# Refining a nanobody against a Coriobacteriia transposase domain, one trial at a time

The target is the transposase IS200-like domain-containing protein from Coriobacteriia.

Target sequence: MPRKPRSKSPTGYFHVTLRGNGGQLLFDDAEDRIALLQILDAILPKHNIELIAWCLMGNHIHLLIDDPDDRKSDAMHAIAVSYAGRYNARTGHIGHVFQERFWDSPIKSEEYLLEAIRYIHLNPQKAGLAAYHEYPWSSHREYLMSARSRPHVTGSVVDILFPTPRSYLQLMESAPSLPYRPSATAKVREEDLCEFGTAIVQSVAGCAPTELKSISKALRNEAILALRKEGLTIKQVQLLTGLGTWIIKNAA

Starting nanobody, with both chains numbered sequentially as shown: EVQLLESGGGLVQPGGSLRLSCAASGRISSFVLMAWFRQAPGKERELVSEITSYGTTAYADSVKGRFTISRDNSKNTLYLQMNSLKPEDTAVYYCNAFRYGGPGLAEYWGQGTLVTVSS

Predicted starting complex, target first:
Amino acid sequence: MPRKPRSKSPTGYFHVTLRGNGGQLLFDDAEDRIALLQILDAILPKHNIELIAWCLMGNHIHLLIDDPDDRKSDAMHAIAVSYAGRYNARTGHIGHVFQERFWDSPIKSEEYLLEAIRYIHLNPQKAGLAAYHEYPWSSHREYLMSARSRPHVTGSVVDILFPTPRSYLQLMESAPSLPYRPSATAKVREEDLCEFGTAIVQSVAGCAPTELKSISKALRNEAILALRKEGLTIKQVQLLTGLGTWIIKNAA
Amino acid sequence: EVQLLESGGGLVQPGGSLRLSCAASGRISSFVLMAWFRQAPGKERELVSEITSYGTTAYADSVKGRFTISRDNSKNTLYLQMNSLKPEDTAVYYCNAFRYGGPGLAEYWGQGTLVTVSS
């Protein structure tokens, strides 16, 4: 049976995550990280993919890409095979280095593109590894360089988004204006449930989650579908909204 | 504590030139972004030019081709070369800088130097 197609992006931009198999570390040292960046440099252009942002965590990789030709599946496979081959030959490791399926989140708008950039560059800081500007394995420093000087970032949209270096630094110093979660965090964490779910309902229906029962059936169901699409379970939607499970299950 | 001190302002005729300097009490190599702002009487302070620690520059449209920002880490000084000066360039010019401070940025301002362009 054919595999279901991945979601399309209205912008052509995607936040992609490659994870270590079983959560394993991907990199033993700086040479492994450099090798991965070199593999990206070689493979992404062959697929007409531009790299907008990147971050190499210990057990996973964040990429933000412009993929106008829908080639990301082929490119990610080639990257994973090339890096795993090098890693296994060097280390004697046997088996898969990466999880078989990468994760992708289509970027819905320019506003979400900005939030994805912030998320990717802040990821090491949120993980407690380093201040975002001290972590050497992200694209943060490339945003302070001219386009010609960037070692890995090729996406021309960066210069459109940030006409001045000050405008990029202002983004990094500002609080998020939209809820943003890549698909790699499919389950909503309990500490985030109320804030994240409230932001979604406010964006879609213009009301508090507990007020959904008092608005039109069409808007209520649209908000429920949005919550489910963003990864809330039926039980989480019920806890957030107070709606009955029959209503939640039948919002389609 | 970082201090920024501007100098080089003065009275100049239209079409003339001035060079502004901003001396820093700390090493300017530690500043990720340095800039010149200006404020004319009765107007809001506006960005004139900026330069990153990587040497990337930006200019306000009103000064492009006439003004040049530069930094000299050995002299610990930021410069603004202002050529073909016009009466509308009359303002107090301020040095501005950002340094990384822990998880975020620390911002510093100088006290300003007056530039008057008048016949």

All structures and binding effects described here are computed with a predictive model; none is measured.

Trial 1. The replacement is P103Y, in CDR3 of the binder. In the starting design, P103 lies at the edge of the interface and makes only marginal contact with target residues such as Q125, A131 and H133. Affinity for the target after P103Y is predicted to be improved, so Y103 is carried forward and the new design becomes the reference. Y103 now packs against Q125 and A131 of the target. The likely reason is size: a large aromatic side chain covers surface that the small proline leaves mostly exposed.

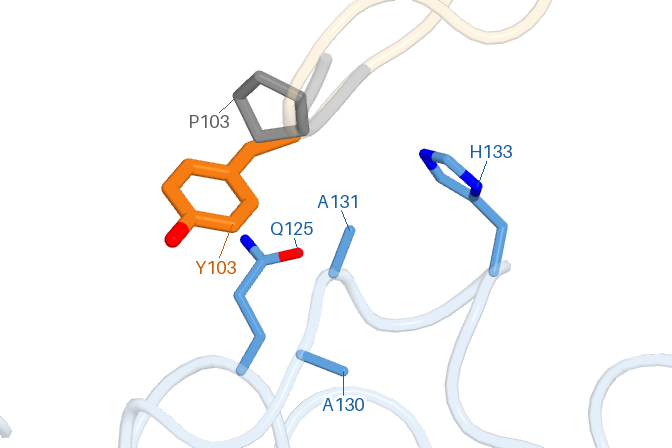
P103Y in close-up, with the old side chain in gray, the new one in orange and target residues Q125, A130, A131 and H133 in blue. Each close-up shows one of several predicted models, with close polar atoms joined by dashes; some don't hold up in repeat predictions, and the text doesn't count them.

Trial 2. The replacement is S53M, in CDR2. S53 has no lasting contact with the target, although its neighbors T52 and Y54 both do. In silico, S53M should not alter affinity for the target, and the reference stands with S53 in place. M53 finds no steady partner on the target either. A longer, greasier side chain probably changes little when it has nothing on the target to rest against.

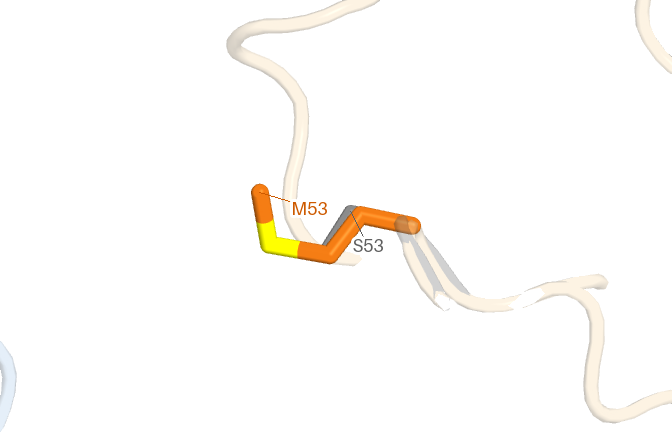
S53M in close-up; no target residue is close enough to be drawn.

Trial 3. The replacement is N96E, at the start of CDR3. N96 hydrogen-bonds to R166, a positively charged target residue that several binder side chains share. In the model, N96E appears to have no effect on binding to the target, and the reference keeps N96. E96 exchanges the hydrogen bond for a salt bridge with R166, but the binder's F98 no longer packs on that same arginine. The gain in charge pairing may be offset by the lost packing.

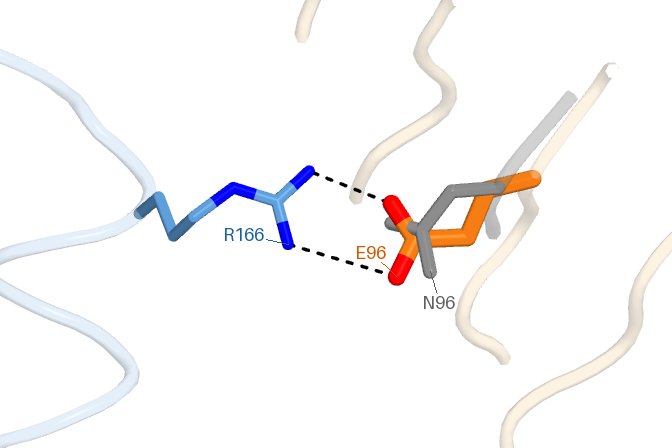
N96E in close-up, with target residue R166 drawn.

Trial 4. Two CDR3 replacements are made together, N96W and Y103N. In the reference, N96 hydrogen-bonds to R166, while Y103 packs on Q125 and A131. The N96W, Y103N variant is predicted to lose a large amount of affinity for the target, and neither replacement is kept. W96 packs on R166 but cannot replace the polar link, and N103 has no steady contact. The disturbance spreads: E50 loses its salt bridge with R166, and the backbone of G102 loses its hydrogen bond to H133. A bulky, uncharged tryptophan probably suits the crowded surroundings of R166 poorly, but the pair does not show how much each replacement contributes.

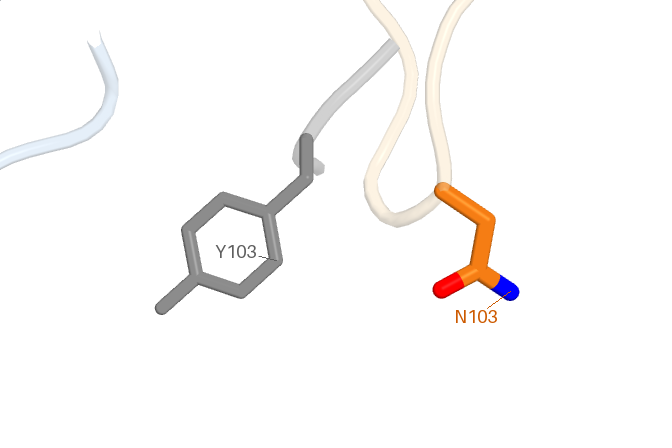
Y103N in close-up, with the old binder laid onto the new pose; no target residue is close enough to be drawn.

Trial 5. The replacement is E50Q, in CDR2. E50 forms a salt bridge with R166 and also hydrogen-bonds to that residue's backbone. Affinity for the target after E50Q is predicted to be greatly reduced, and the reference keeps E50. Q50 is almost the same size and retains the backbone hydrogen bond, while adding packing on T164, but it has no charge to offer R166. The binder's E107 forms a salt bridge with R166 in this variant, apparently without making up the difference. Because this is a single replacement, it points to the negative charge at position 50 as the feature that matters.

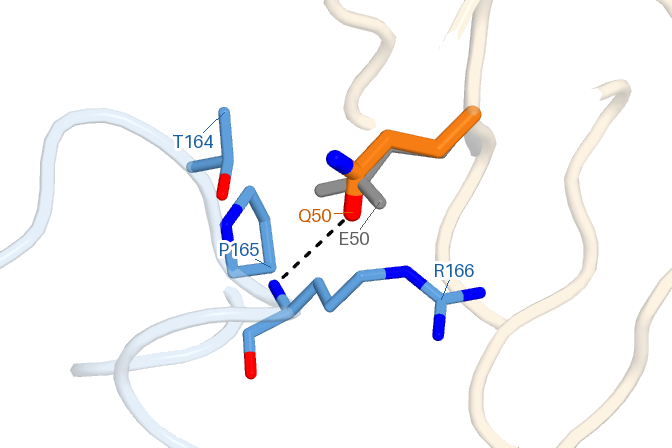
E50Q in close-up, with target residues T164, P165 and R166 drawn.

Trial 6. Three replacements are made together: L33V in CDR1, and Y54R and T56L in CDR2. L33 packs on R166 and L169, and Y54 on R141, L144 and M145. T56 hydrogen-bonds to the backbone of L144 and S146 and packs on M145 and S146. In silico, the three together should lower affinity for the target, by a clear but not extreme margin, and the reference is unchanged. V33 reaches only L169. R54 keeps its neighbors but sets a positive charge near the target's R141. L56 packs more widely, yet gives up both hydrogen bonds. Like charges meeting at R141 may be part of the cost, though the trial cannot separate the three.

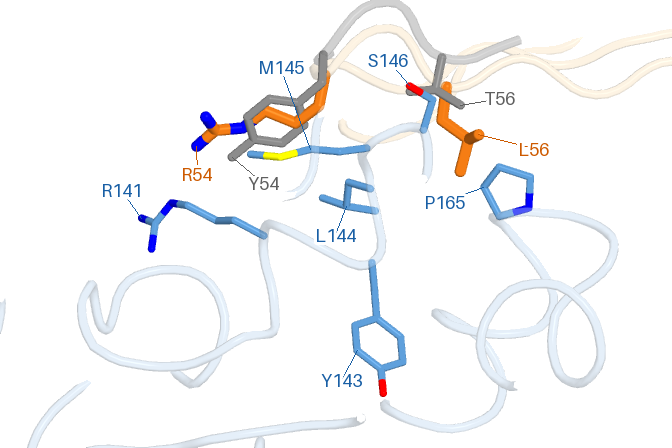
T56L and Y54R in close-up, with target residues R141, Y143, L144, M145, S146 and P165 drawn.

Trial 7. Three replacements are made together: G55D in CDR2, and F98L and L105I in CDR3. G55 has no steady contact with the target. F98 packs on R166, and L105 packs on L169 and E173 while its backbone hydrogen-bonds to E173. The combination appears, in the model, to improve binding to the target, so D55, L98 and I105 all enter the reference. D55 still touches nothing steadily, L98 makes only light contact with R166 and L169, and I105 preserves every contact of L105. Elsewhere, L33 gains packing on P165 and E107 gains a salt bridge with R166. That added charge pairing, alongside E50, may help, but no single replacement can be given the credit.

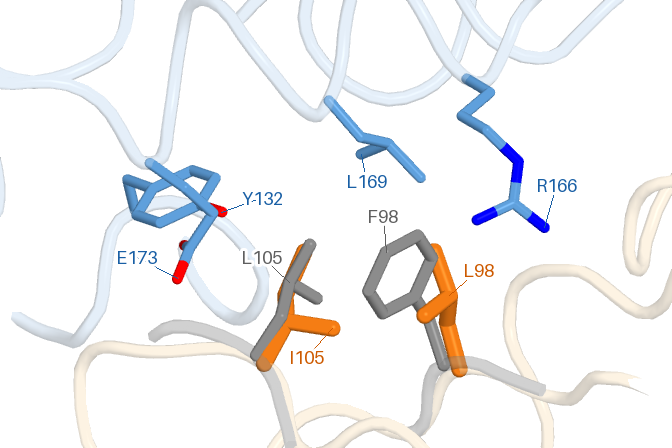
L105I and F98L in close-up, with target residues Y132, R166, L169 and E173 drawn.

Trial 8. The replacements are Y54E in CDR2, and G102R and I105M in CDR3. Y54 packs on R141, L144 and M145; the backbone of G102 hydrogen-bonds to H133; and I105 packs on L169 and E173, with a backbone hydrogen bond to E173. The triple variant is predicted to lose much of its affinity for the target, and the reference is retained. E54 no longer packs on R141, despite its opposite charge. R102 has no steady contact, while M105 keeps those of I105. Y103 also loses its packing on Q125 and A131. The shared loss of contacts probably weakens the interface, but its source among the three is unresolved.

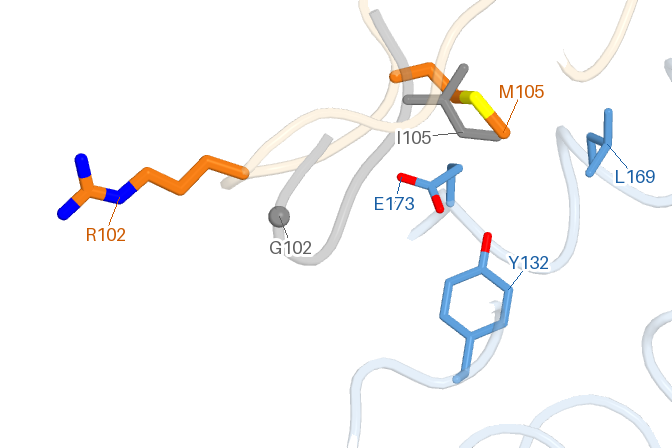
I105M and G102R in close-up, with target residues Y132, L169 and E173 drawn.

Trial 9. The replacements are S29D in CDR1 and S53M in CDR2. Neither serine has a steady contact with the target. Affinity for the target after S29D and S53M is predicted to be unchanged, and the reference keeps both serines. D29 and M53 remain without steady partners, which fits the lack of effect: neither the new charge nor the new bulk meets the target surface.

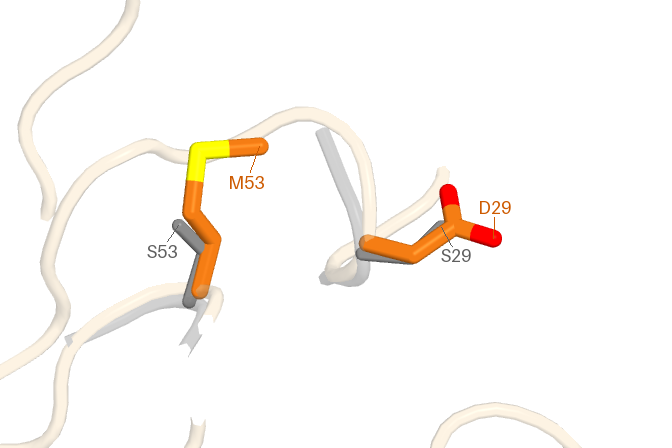
S29D and S53M in close-up; no target residue is close enough to be drawn.

Trial 10. Three CDR3 replacements are made together: N96D, Y100M and G104A. N96 hydrogen-bonds to R166, Y100 packs on H133 and hydrogen-bonds to H140, and G104 only grazes H133 and E173. In silico, this combination should lower affinity for the target substantially, and the reference stays as it is. D96 forms a salt bridge with R166, and M100 packs on Y132 and H133, but the hydrogen bond to H140 disappears. A104 has only slight contact with E173. Methionine cannot supply tyrosine's polar group, a plausible part of the loss, though the other two replacements may also contribute.

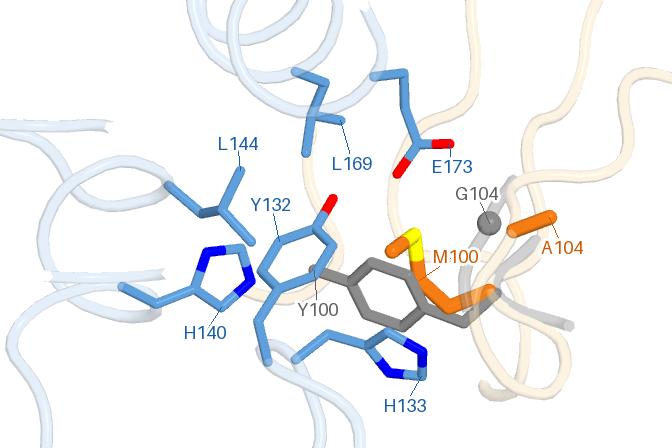
Y100M and G104A in close-up, with target residues Y132, H133, H140, L144, L169 and E173 drawn.

Trial 11. The replacements are F31I in CDR1 and G101V in CDR3. Neither F31 nor G101 has a steady contact with the target, although G101 sits between two residues that do, Y100 and G102. The pair appears, in the model, to improve binding to the target, so I31 and V101 join the reference. Neither new side chain touches the target steadily. The one gain is that L98 now packs on R166. The contacts do not otherwise explain the result, and the two replacements cannot be told apart.

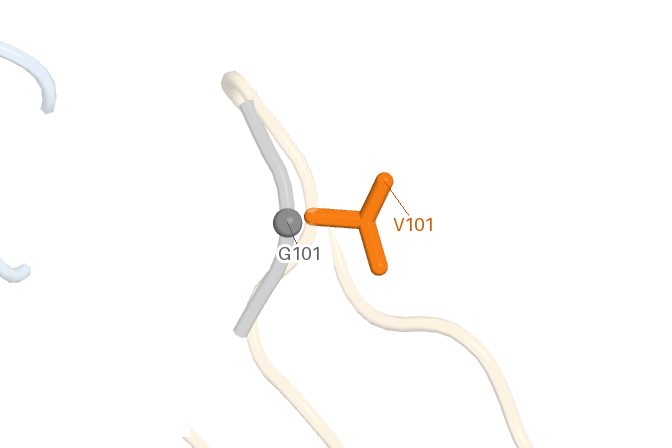
G101V in close-up; no target residue is close enough to be drawn.

Trial 12. The replacements are T52L in CDR2, and Y100F and I105M in CDR3. T52 hydrogen-bonds to the backbone of L144 and packs on L144 and P165. Y100 packs on H133 and hydrogen-bonds to H140, and I105 has its familiar contacts with L169 and E173. The triple variant is predicted to lose a great deal of affinity for the target, so the reference does not change. L52 and F100 still pack on the target, but the hydrogen bonds to L144 and H140 are gone; M105 keeps the contacts of I105. Both lost bonds depended on polar groups that leucine and phenylalanine lack, which probably accounts for some of the drop.

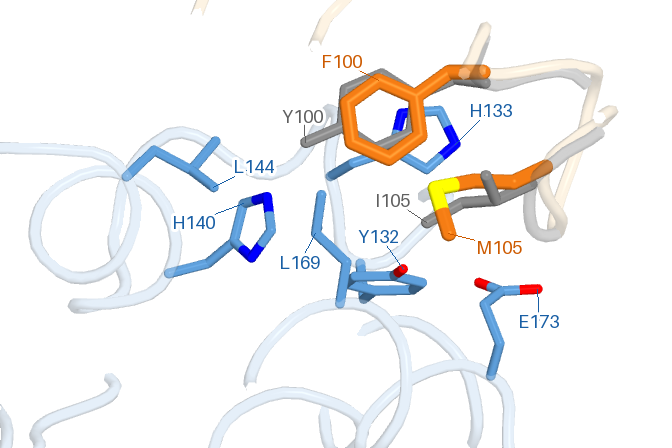
Y100F and I105M in close-up, with target residues Y132, H133, H140, L144, L169 and E173 drawn.

Trial 13. Three CDR2 replacements are made together: E50W, T52F and Y54T. E50 holds R166 through a salt bridge and a backbone hydrogen bond, T52 hydrogen-bonds to the backbone of L144, and Y54 packs on R141, L144 and M145. Affinity for the target after these replacements is predicted to be greatly reduced, and the reference keeps all three original residues. The model cannot place this variant reliably against the target, so its new contacts cannot be read. Losing the negative charge at position 50 is one likely contributor.

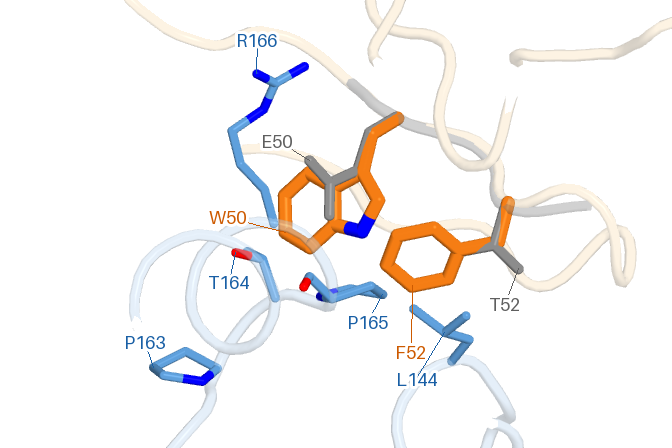
E50W and T52F in close-up, with the variant laid onto the earlier design's pose and target residues L144, P163, T164, P165 and R166 drawn.

Trial 14. The replacements are T56V in CDR2 and I105R in CDR3. T56 hydrogen-bonds to the backbone of L144 and S146 and packs on M145 and S146. I105 packs on L169 and E173, and its backbone hydrogen-bonds to E173. In silico, the pair should lower affinity for the target by a large margin, and neither is adopted. V56 still packs but loses both hydrogen bonds, since its side chain is nonpolar. R105 hydrogen-bonds to the backbone of L169 and packs on L169 and E173, without a salt bridge to that glutamate. This pair alone cannot apportion the loss.

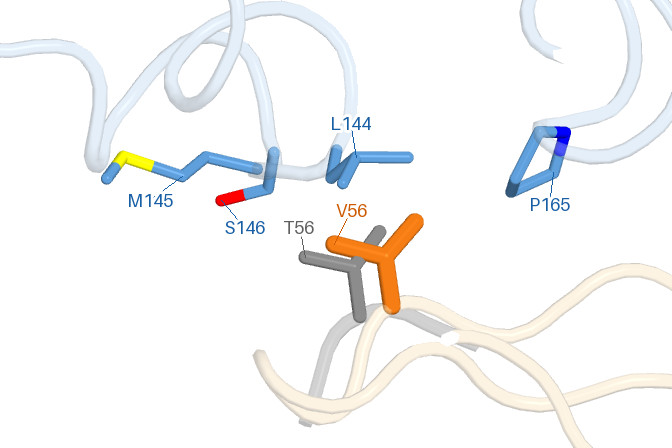
T56V in close-up, with target residues L144, M145, S146 and P165 drawn.

Trial 15. The replacement is I105K, in CDR3. I105 packs on L169 and E173 and makes a backbone hydrogen bond to E173. I105K appears, in the model, to impair binding to the target severely, and I105 stays in the reference. K105 looks well connected: it forms a salt bridge with E173, hydrogen-bonds to the backbone of L169 and packs on both residues. Yet the backbone bond to E173 is lost, as is packing by L33 on P165 and by E50 on R166. A charged side chain is probably costly in a spot that suits a greasy one, even with an opposite charge nearby.

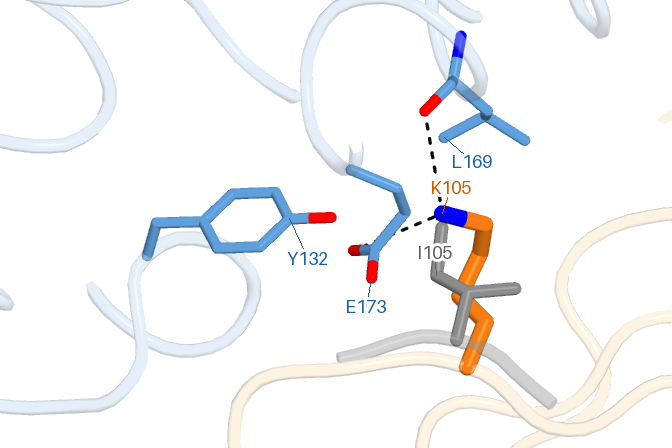
I105K in close-up, with target residues Y132, L169 and E173 drawn.

Trial 16. The replacements are L33E in CDR1, and Y103H and G104K in CDR3. L33 packs on P165, R166 and L169; Y103 packs on Q125 and A131; G104 barely meets H133 and E173. The triple variant is predicted to lose affinity for the target heavily, and the reference is kept. E33 forms a salt bridge with R166, but E50 loses its own, and packing on P165 and L169 disappears. H103 adds a hydrogen bond to Q125 while still packing there and on A131; K104 has only slight contact with E173. Exchanging a nonpolar side chain for a charged one at position 33 may be harmful, but the trial does not isolate it.

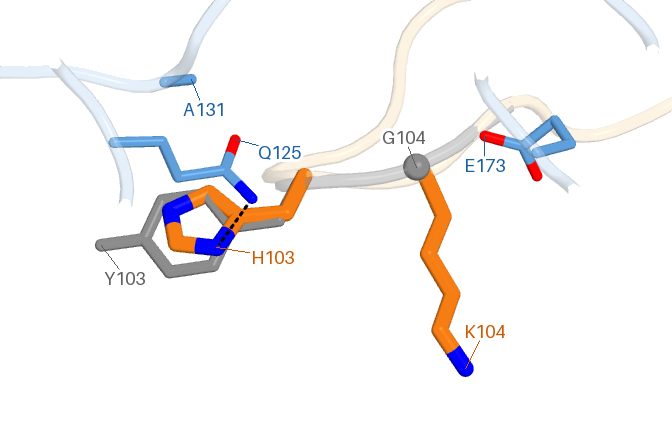
Y103H and G104K in close-up, with target residues Q125, A131 and E173 drawn.

Trial 17. The replacements are Y54D in CDR2 and Y103V in CDR3. Y54 packs on R141, L144 and M145, and Y103 on Q125 and A131. Affinity for the target after Y54D and Y103V is predicted to be much reduced, and both tyrosines remain in the reference. D54 has only a slight contact with M145, and the hydrogen bond from T52 to the backbone of L144 is lost. V103 still packs on Q125 and A131. The short, charged aspartate probably cannot cover the surface that tyrosine covers, though the smaller valine may also matter.

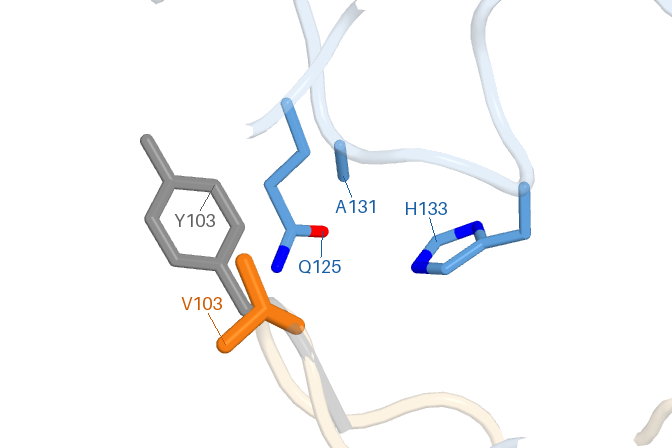
Y103V in close-up, with target residues Q125, A131 and H133 drawn.

The best design overall is the reference set in trial 11. It differs from the starting nanobody by F31I, G55D, F98L, G101V, P103Y and L105I, and is predicted to bind far better.

Best design sequence: EVQLLESGGGLVQPGGSLRLSCAASGRISSIVLMAWFRQAPGKERELVSEITSYDTTAYADSVKGRFTISRDNSKNTLYLQMNSLKPEDTAVYYCNALRYVGYGIAEYWGQGTLVTVSS

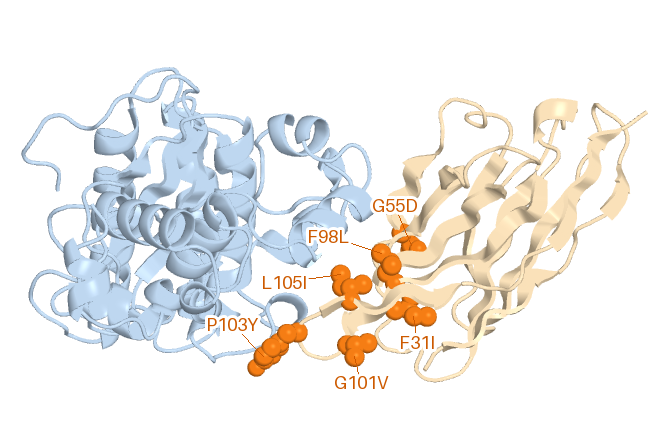
The whole complex, with the target in pale blue, the binder in pale orange and the side chains that differ from the start as orange spheres.

What this target wants from a binder

The predictions favor a binder organized around the target's R166. Position 50 needs a negative charge: glutamine, tried alone, is costly despite its similar size. N96 adds a hydrogen bond to R166; glutamate there is tolerated but brings no gain, and tryptophan appears only in a losing pair. E107 offers a second salt bridge, which seems to supplement E50 rather than replace it.

Around this center, position 105 favors a nonpolar side chain against L169 and E173. Leucine and isoleucine both serve, whereas lysine alone is sharply unfavorable; arginine and methionine occur only in losing combinations. Position 33 likewise seems to suit leucine, though its alternatives were never tested alone. Position 103 favors tyrosine over proline against Q125 and A131, while asparagine, histidine and valine all appear in losing groups.

In CDR2, T52 and T56 pair small side chains with hydrogen bonds to the target's backbone, and Y54 covers R141, L144 and M145. In CDR3, Y100 combines packing on H133 with a hydrogen bond to H140. Every variant at these four positions fares worse, but always in company, so the case for keeping them is consistent rather than proven.

The predictions therefore advise against removing the charge at position 50, placing a charge at position 105, or trading polar contacts for grease at positions 52, 56 and 100. Positions 29 and 53, which do not touch the target, offer little to gain from the replacements tried. The gains that came with changes at positions 31, 55, 98 and 101 are worth keeping, but their individual shares remain unknown.